Client: The target is a bacterial four-helix bundle protein, or one domain of it: MKNELSDRLLKLAVEIIIYLRTIKNSEESKIIKYQLIKSATSSGANYEEAQGAPSKTDFSNKVRIALKEMRESNYWLKVIKEAKIDNQPILEKLLNESEELKRILGKIASKTRKGS

The starting minibinder is: MARKPTFIDKLIEVFEKTQFEDLAKIVFDQVLKKHGGDPAKFSPIEQRLFNTDNPEIRRDLREQLAEFQRNQ

In silico complex, binder last:
């Protein structure tokens, strides 16, 4: 079965949302949850918009936004780990997937910048 | 061609299953941007989000719409 990047981004965003519901709320964790949900969902939404872009420049811009949002998602997952907010095994899975999606988006952004 | 659920549509469905309040607000911001803050343009699933049964969330989304329109 073909695993399209858009589907992986959606799956990651959904898994993050479900995961974050398992984390106890505090003043700090509420902030992290909001920022992480926002960045993860925005990453996927921008990549989906890139698929309908009217030009190569618009495609590249949307992919770069998706990349920025995935970098931020990866960052907030690292904060959860480093601040010892949680250590469930699923956190490592999410860290690994976000890191891989960050690399994939980075490659696409690099290849489409100025027609590489 | 047959309409395929968008990324936003799928997130609304996730909100409906989870009732995660922050998700509603985050997704609704994208709905507002998509339609320029015009609720007459909301699709049926976007209308379900806007008219969610949770009264606190429903109130928050109405304020979010009003804020978006003021900043136009």
């Amino acid at each position: 079965m073909k695993n399209e990047l858009s589907d992986r981004l959606l799956k990651l965003a959904v898994e993050i949302i479900i995961y974050l519901r398992t984390i106890k709320n505090s003043e700090e964790s509420k902030i992290i949850k909001y920022q992480l949900i926002k960045s993860a969902t925005s990453s996927g939404a921008n990549y989906e918009e890139a698929q309908g872009a009217p030009s190569k420049t618009d495609f590249s811009n949307k992919v770069r936004i998706a990349l920025k949002e995935m970098r931020e998602s990866n960052y907030w997952l690292k904060v959860i780990k480093e601040a010892k907010i949680d250590n469930q095994p699923i956190l490592e899975k999410l860290l690994n997937e976000s890191e891989e999606l960050k690399r994939i988006l980075g490659k696409i952004a690099s290849k489409t910048r100025k027609g590489s | 061609m047959a309409r395929k659920p968008t990324f936003i549509d799928k997130l609304i469905e996730v909100f409906e299953k989870t009732q995660f309040e922050d998700l509603a607000k985050i997704v609704f911001d994208q709905v507002l941007k998509k339609h320029g803050g015009d609720p007459a343009k909301f699709s049926p699933i976007e209308q379900r989000l806007f008219n969610t049964d949770n009264p606190e969330i429903r109130r928050d989304l109405r304020e979010q719409l009003a804020e978006f329109q003021r900043n136009q």

What is the site like?

Consultant: It is a helical surface, with a hydrophobic stretch from target Leu9 to Ile18 beside a more mixed one from Tyr34 to Glu48. Binder helix 1 sets Phe7 among target Leu9, Leu10, Thr41, Gly44, Ala45 and Glu48, with a backbone hydrogen bond to Glu48. Helix 2 meets target Ile17, Tyr34, Ile37 and Lys38. All structures, gains and losses here are computed estimates, not measurements.

Client: Does the variant with Phe7 to Ile and Leu23 to Lys keep, gain or lose binding?

Consultant: It is predicted to lose heavily, with no reliable bound arrangement. Ile probably cannot fill the space Phe7 occupies, and Lys brings charge where Leu23 meets target Ile17. Either swap could be responsible.

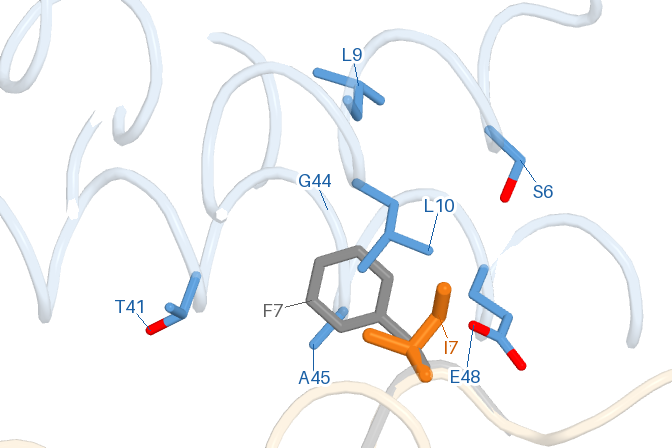
Phe7 to Ile on the parent's pose near target Leu9, Leu10 and Glu48, with the old side chain gray, the new orange and target residues blue. Each close-up shows one of several predicted models, with close polar atoms joined by dashes; some don't hold up in repeat predictions, and the text doesn't count them.

Client: Imagine changing only binder Val14 to Phe. How does affinity compare?

Consultant: Predicted affinity is higher, and this becomes the parent sequence for further swaps. From helix 1, Val reaches only target Val14, while Phe adds Ile17 and Ile18, and binder Leu11 gains target Leu10. The ring seems to cover more of the hydrophobic stretch.

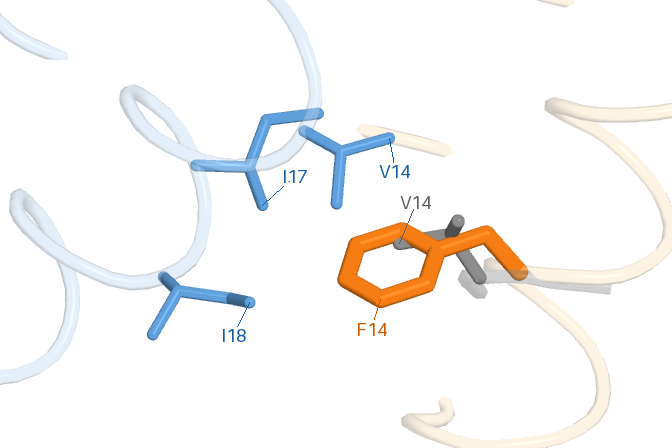
Binder Val14 to Phe beside target Val14, Ile17 and Ile18.

Client: How does Leu23 to His fare against the parent sequence?

Consultant: Far worse in the predictions, with no dependable pose. Leu23, in helix 2, rests against target Ile17, which probably suits a greasy side chain better than a polar ring.

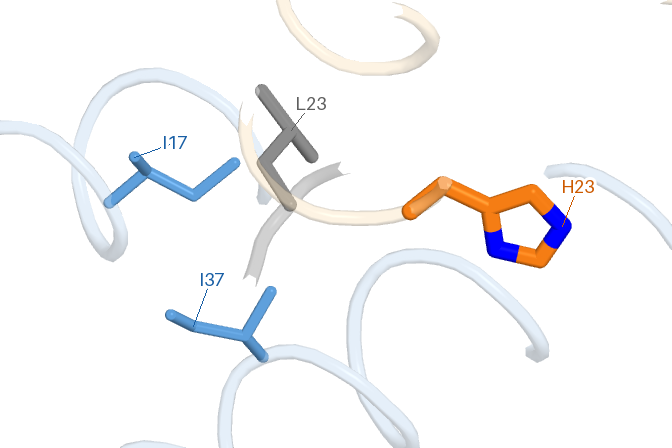
Leu23 to His on the parent's pose near target Ile17 and Ile37.

Client: Is Thr18 to Ser with Phe20 to Asp expected to gain or lose binding?

Consultant: A gain is expected, and both swaps carry forward. Thr18 has no stable contact in the parent sequence, whereas Ser makes a backbone hydrogen bond to target Arg21. In the loop, Asp20 only grazes target Ile17, Arg21 and Ile37, which Phe lies against, and binder Gln30 loses a hydrogen bond to target Thr41. An acid near Arg21 may compensate, but the contacts don't fully explain the gain.

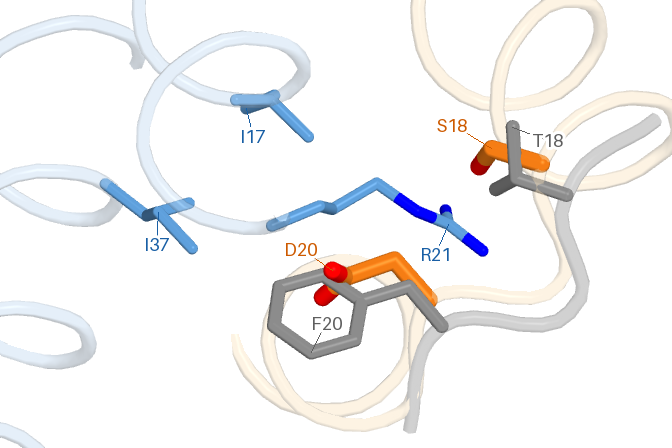
Thr18 to Ser and Phe20 to Asp near target Ile17, Arg21 and Ile37.

Client: Suppose we swap Leu11 to Val and Phe14 to Tyr. What happens to affinity?

Consultant: It is predicted to be much lower, and no convincing complex emerges. Val may fall short of target Leu10 and Thr41, which Leu11 reaches, while Tyr brings a hydroxyl to the hydrophobic stretch. Their effects cannot be separated.

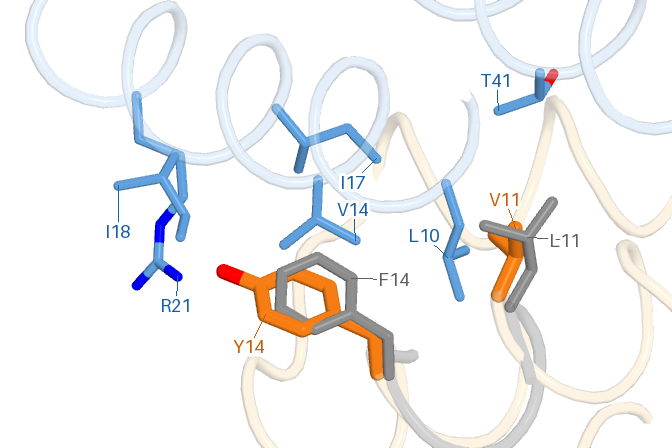
Leu11 to Val and Phe14 to Tyr near target Leu10, Val14, Ile18 and Thr41.

Client: How does Phe14 to Leu with Asp22 to Ala fare?

Consultant: Far worse, as modelled. Leu keeps target Val14 and Ile17 but misses Ile18, and Ala gives up target Tyr34. Binder Leu11 loses target Leu10 and Ser18 its bond to Arg21, apparently outweighing Gln30's restored bond to Thr41.

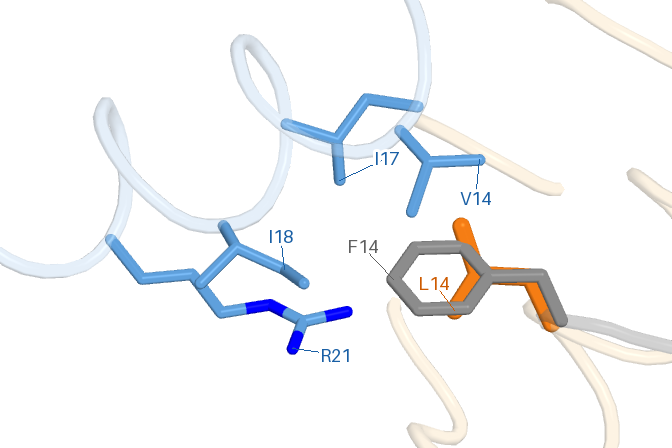
Phe14 to Leu beside target Val14, Ile17 and Ile18.

Client: Would Ile26 to Ala with Gln30 to Leu keep, gain or lose binding?

Consultant: A large gain is predicted, making this the parent sequence. Both sit in helix 2. Gln30 only brushes target Ser42, whereas Leu settles against Thr41, Ser42 and Ala45. Ala26 retains target Ile37 and Lys38 but leaves Tyr34, which binder Lys25 now meets. Leu plausibly covers those small residues while Ala lets the helix sit closer, though neither swap is tested alone.

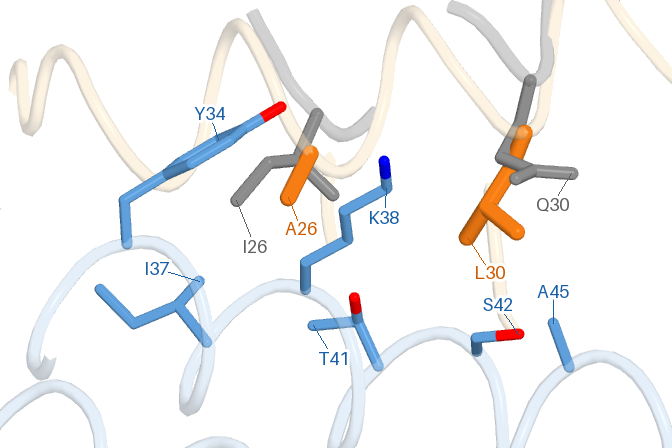
Ile26 to Ala and Gln30 to Leu near target Ile37, Lys38, Thr41 and Ser42.

Client: Imagine Phe7 to Thr with Ala26 to Asp. How does affinity compare?

Consultant: Expected affinity is much lower, without a trustworthy pose. Thr is small and polar for the pocket Phe7 fills, and Asp may bury charge against target Ile37, despite nearby Lys38.

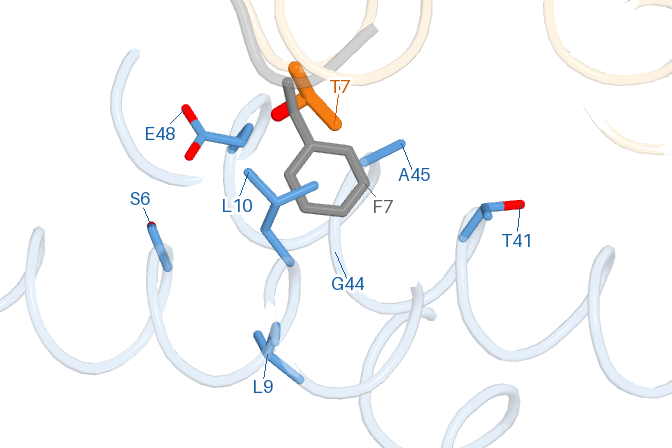
Phe7 to Thr among target Leu9, Leu10, Thr41 and Glu48.

Client: How does Lys4 to Gln with Thr6 to Lys fare?

Consultant: It is predicted to fare worse. Both are loop positions: Gln loses a faint touch on target Met1, and Lys6, like Thr, only skims target Glu48. These contacts don't explain the decline.

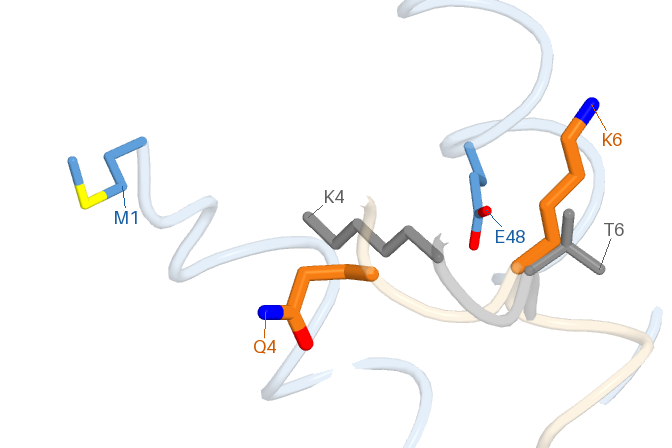
Lys4 to Gln and Thr6 to Lys near target Met1 and Glu48.

Client: Does Lys4 to Ile with Lys10 to Trp gain or lose binding?

Consultant: A large loss is expected. Ile also leaves target Met1, while Trp, in helix 1, keeps Lys10's contact with target Leu10 and adds Val14. The wider contact gives no clear reason for the loss.

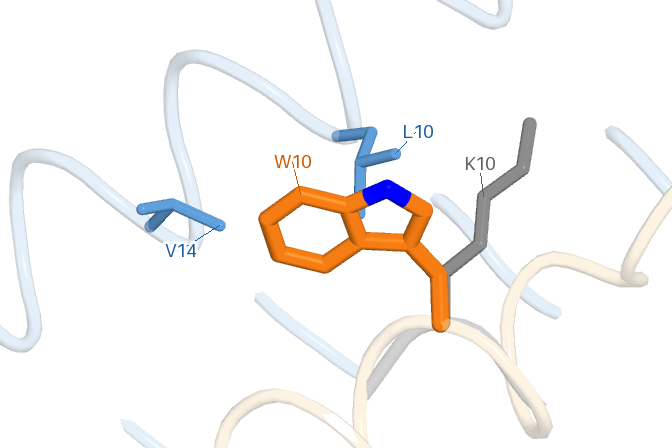
Lys10 to Trp beside target Leu10 and Val14.

Client: Picture Phe14 to Met with Asp22 to Glu. Where does affinity land?

Consultant: Far lower, by prediction. Met reaches the same three target residues as Phe, but binder Leu11 loses target Leu10. Glu only grazes target Tyr34, which Asp rests against, and binder Lys33 nears the like-charged target Lys38. Looser packing and repulsion may both contribute.

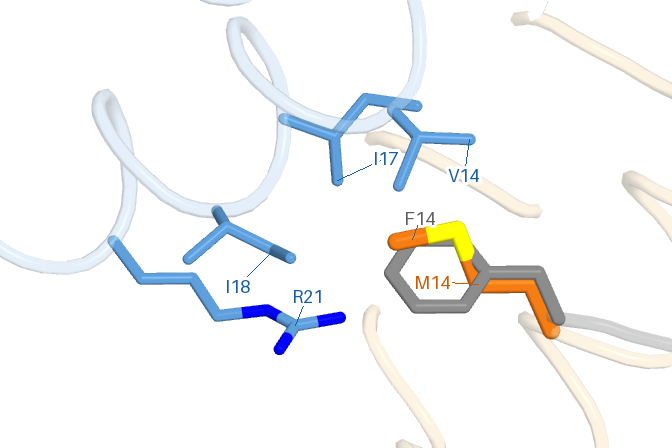
Phe14 to Met beside target Val14, Ile17 and Ile18.

Client: How does Phe7 to Leu with Ile8 to Gln fare?

Consultant: Far worse in the predictions, with no reliable placement. Ile8 has only glancing contact with target Ala45 and Glu48, so losing the Phe7 ring is the likelier cause, though this pair cannot prove it.

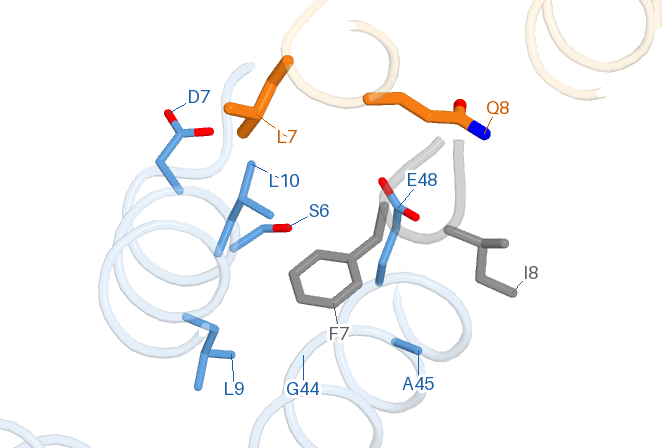
Phe7 to Leu and Ile8 to Gln on the parent's pose near target Leu10, Ala45 and Glu48.

Client: Would Phe14 to Leu with Ala66 to Glu keep, gain or lose binding?

Consultant: It is expected to lose binding. Position 66, in helix 4, makes no lasting target contact either way. Leu14 again misses target Ile18, and binder Leu11 again loses target Leu10, suggesting that the ring matters.

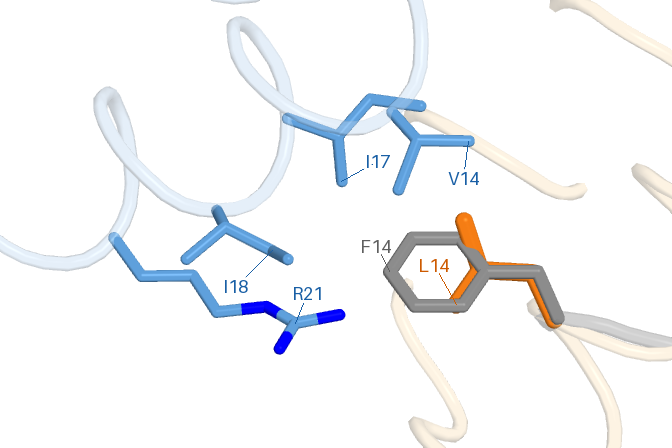
Phe14 to Leu near target Val14, Ile17, Ile18 and Arg21.

Client: Imagine Thr6 to Asn with Lys25 to Val. How does affinity compare?

Consultant: Computed affinity is much lower. Position 6 still skims target Glu48 and position 25 still meets target Tyr34, so contacts leave this unexplained. Val may weaken helix 2, being a poorer helix former than Lys.

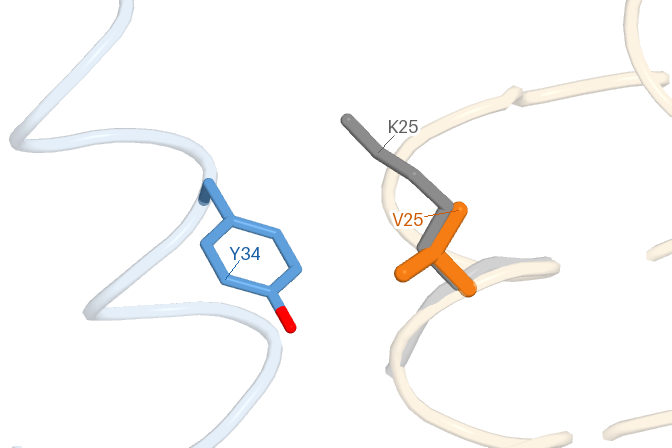
Lys25 to Val beside target Tyr34.

Client: How does Phe7 to Trp with Ser18 to Pro fare?

Consultant: Far worse, as modelled, with no credible complex. Trp may be too bulky for the Phe7 pocket. Ser18 by now only brushes target Arg21, but Pro could distort helix 1.

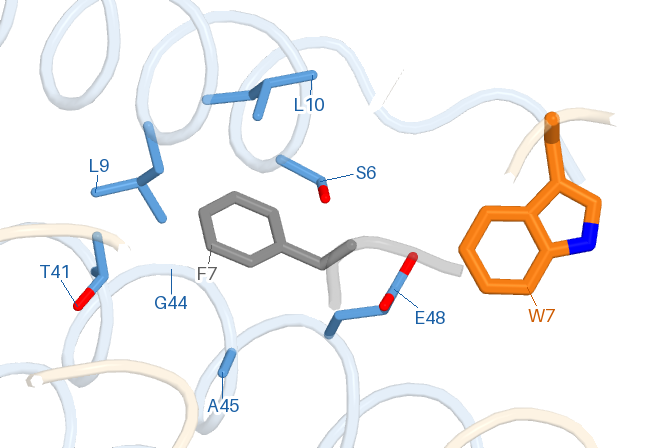
Phe7 to Trp on the parent's pose among target Leu9, Leu10, Gly44 and Ala45.

Client: Does Leu11 to Glu alone keep, gain or lose binding?

Consultant: It is predicted to lose badly, leaving the pose uncertain. Leu11 lies against target Leu10 and Thr41, where burying a charge is probably costly.

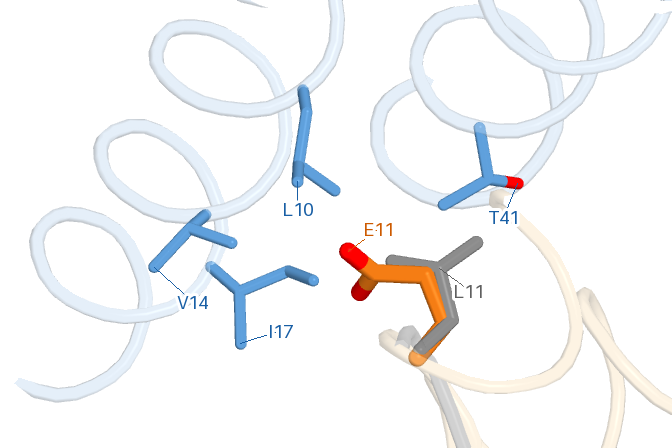
Leu11 to Glu on the parent's pose near target Leu10 and Thr41.

Client: Suppose we swap Asp22 to Phe and Ala26 to Val. What happens to affinity?

Consultant: Predicted affinity is much lower. Phe keeps target Tyr34 and adds Lys30, Lys33 and Ile37. Val adds Tyr34 to Ala's contacts, but binder Lys25 loses it. The extra bulk may crowd helix 2 against the target.

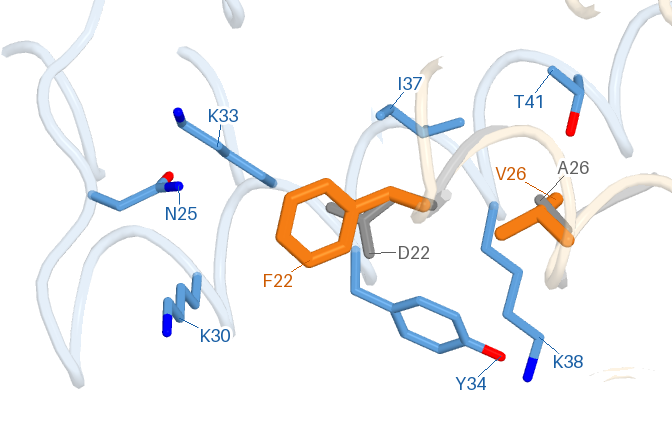
Asp22 to Phe and Ala26 to Val near target Lys33, Tyr34, Ile37 and Lys38.

Client: Which design is best overall?

Consultant: The one combining Val14 to Phe, Thr18 to Ser, Phe20 to Asp, Ile26 to Ala and Gln30 to Leu. It has a confidently modelled interface and is predicted to be far better than the start: MARKPTFIDKLIEFFEKSQDEDLAKAVFDLVLKKHGGDPAKFSPIEQRLFNTDNPEIRRDLREQLAEFQRNQ

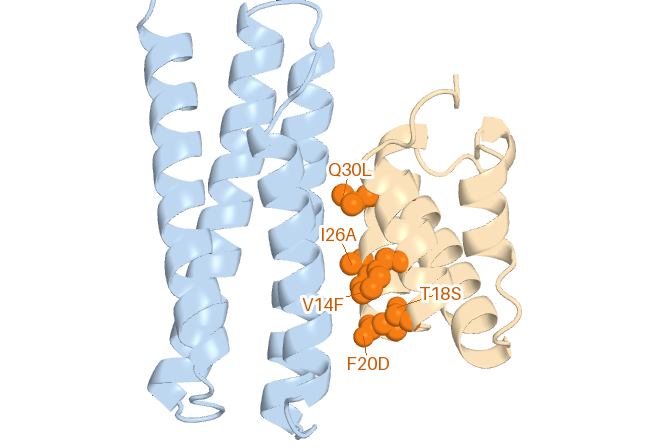
The final complex, with the target pale blue, the binder pale orange and the changed side chains as orange spheres.

Client: What does this target want from a binder?

Consultant: The predictions favor a fitted hydrophobic face on two helices. Helix 1 supplies Phe7 for the pocket beside target Gly44, Leu11 against Leu10 and Thr41, and Phe14 across Val14, Ile17 and Ile18. Helix 2 supplies Leu23 against target Ile17, and a small Ala26 paired with Leu30, which covers Thr41, Ser42 and Ala45. The rim can stay polar, with binder Lys10 on target Leu10, Ser18 and Asp20 near Arg21, and Asp22 and Lys25 on Tyr34.

They disfavor charged or polar side chains at binder positions 11 and 23. Judging from paired swaps, they also disfavor replacing Phe7 or Phe14, altering loop positions 4 and 6, and adding bulk at 10, 22 or 26, even when it touches more of the target.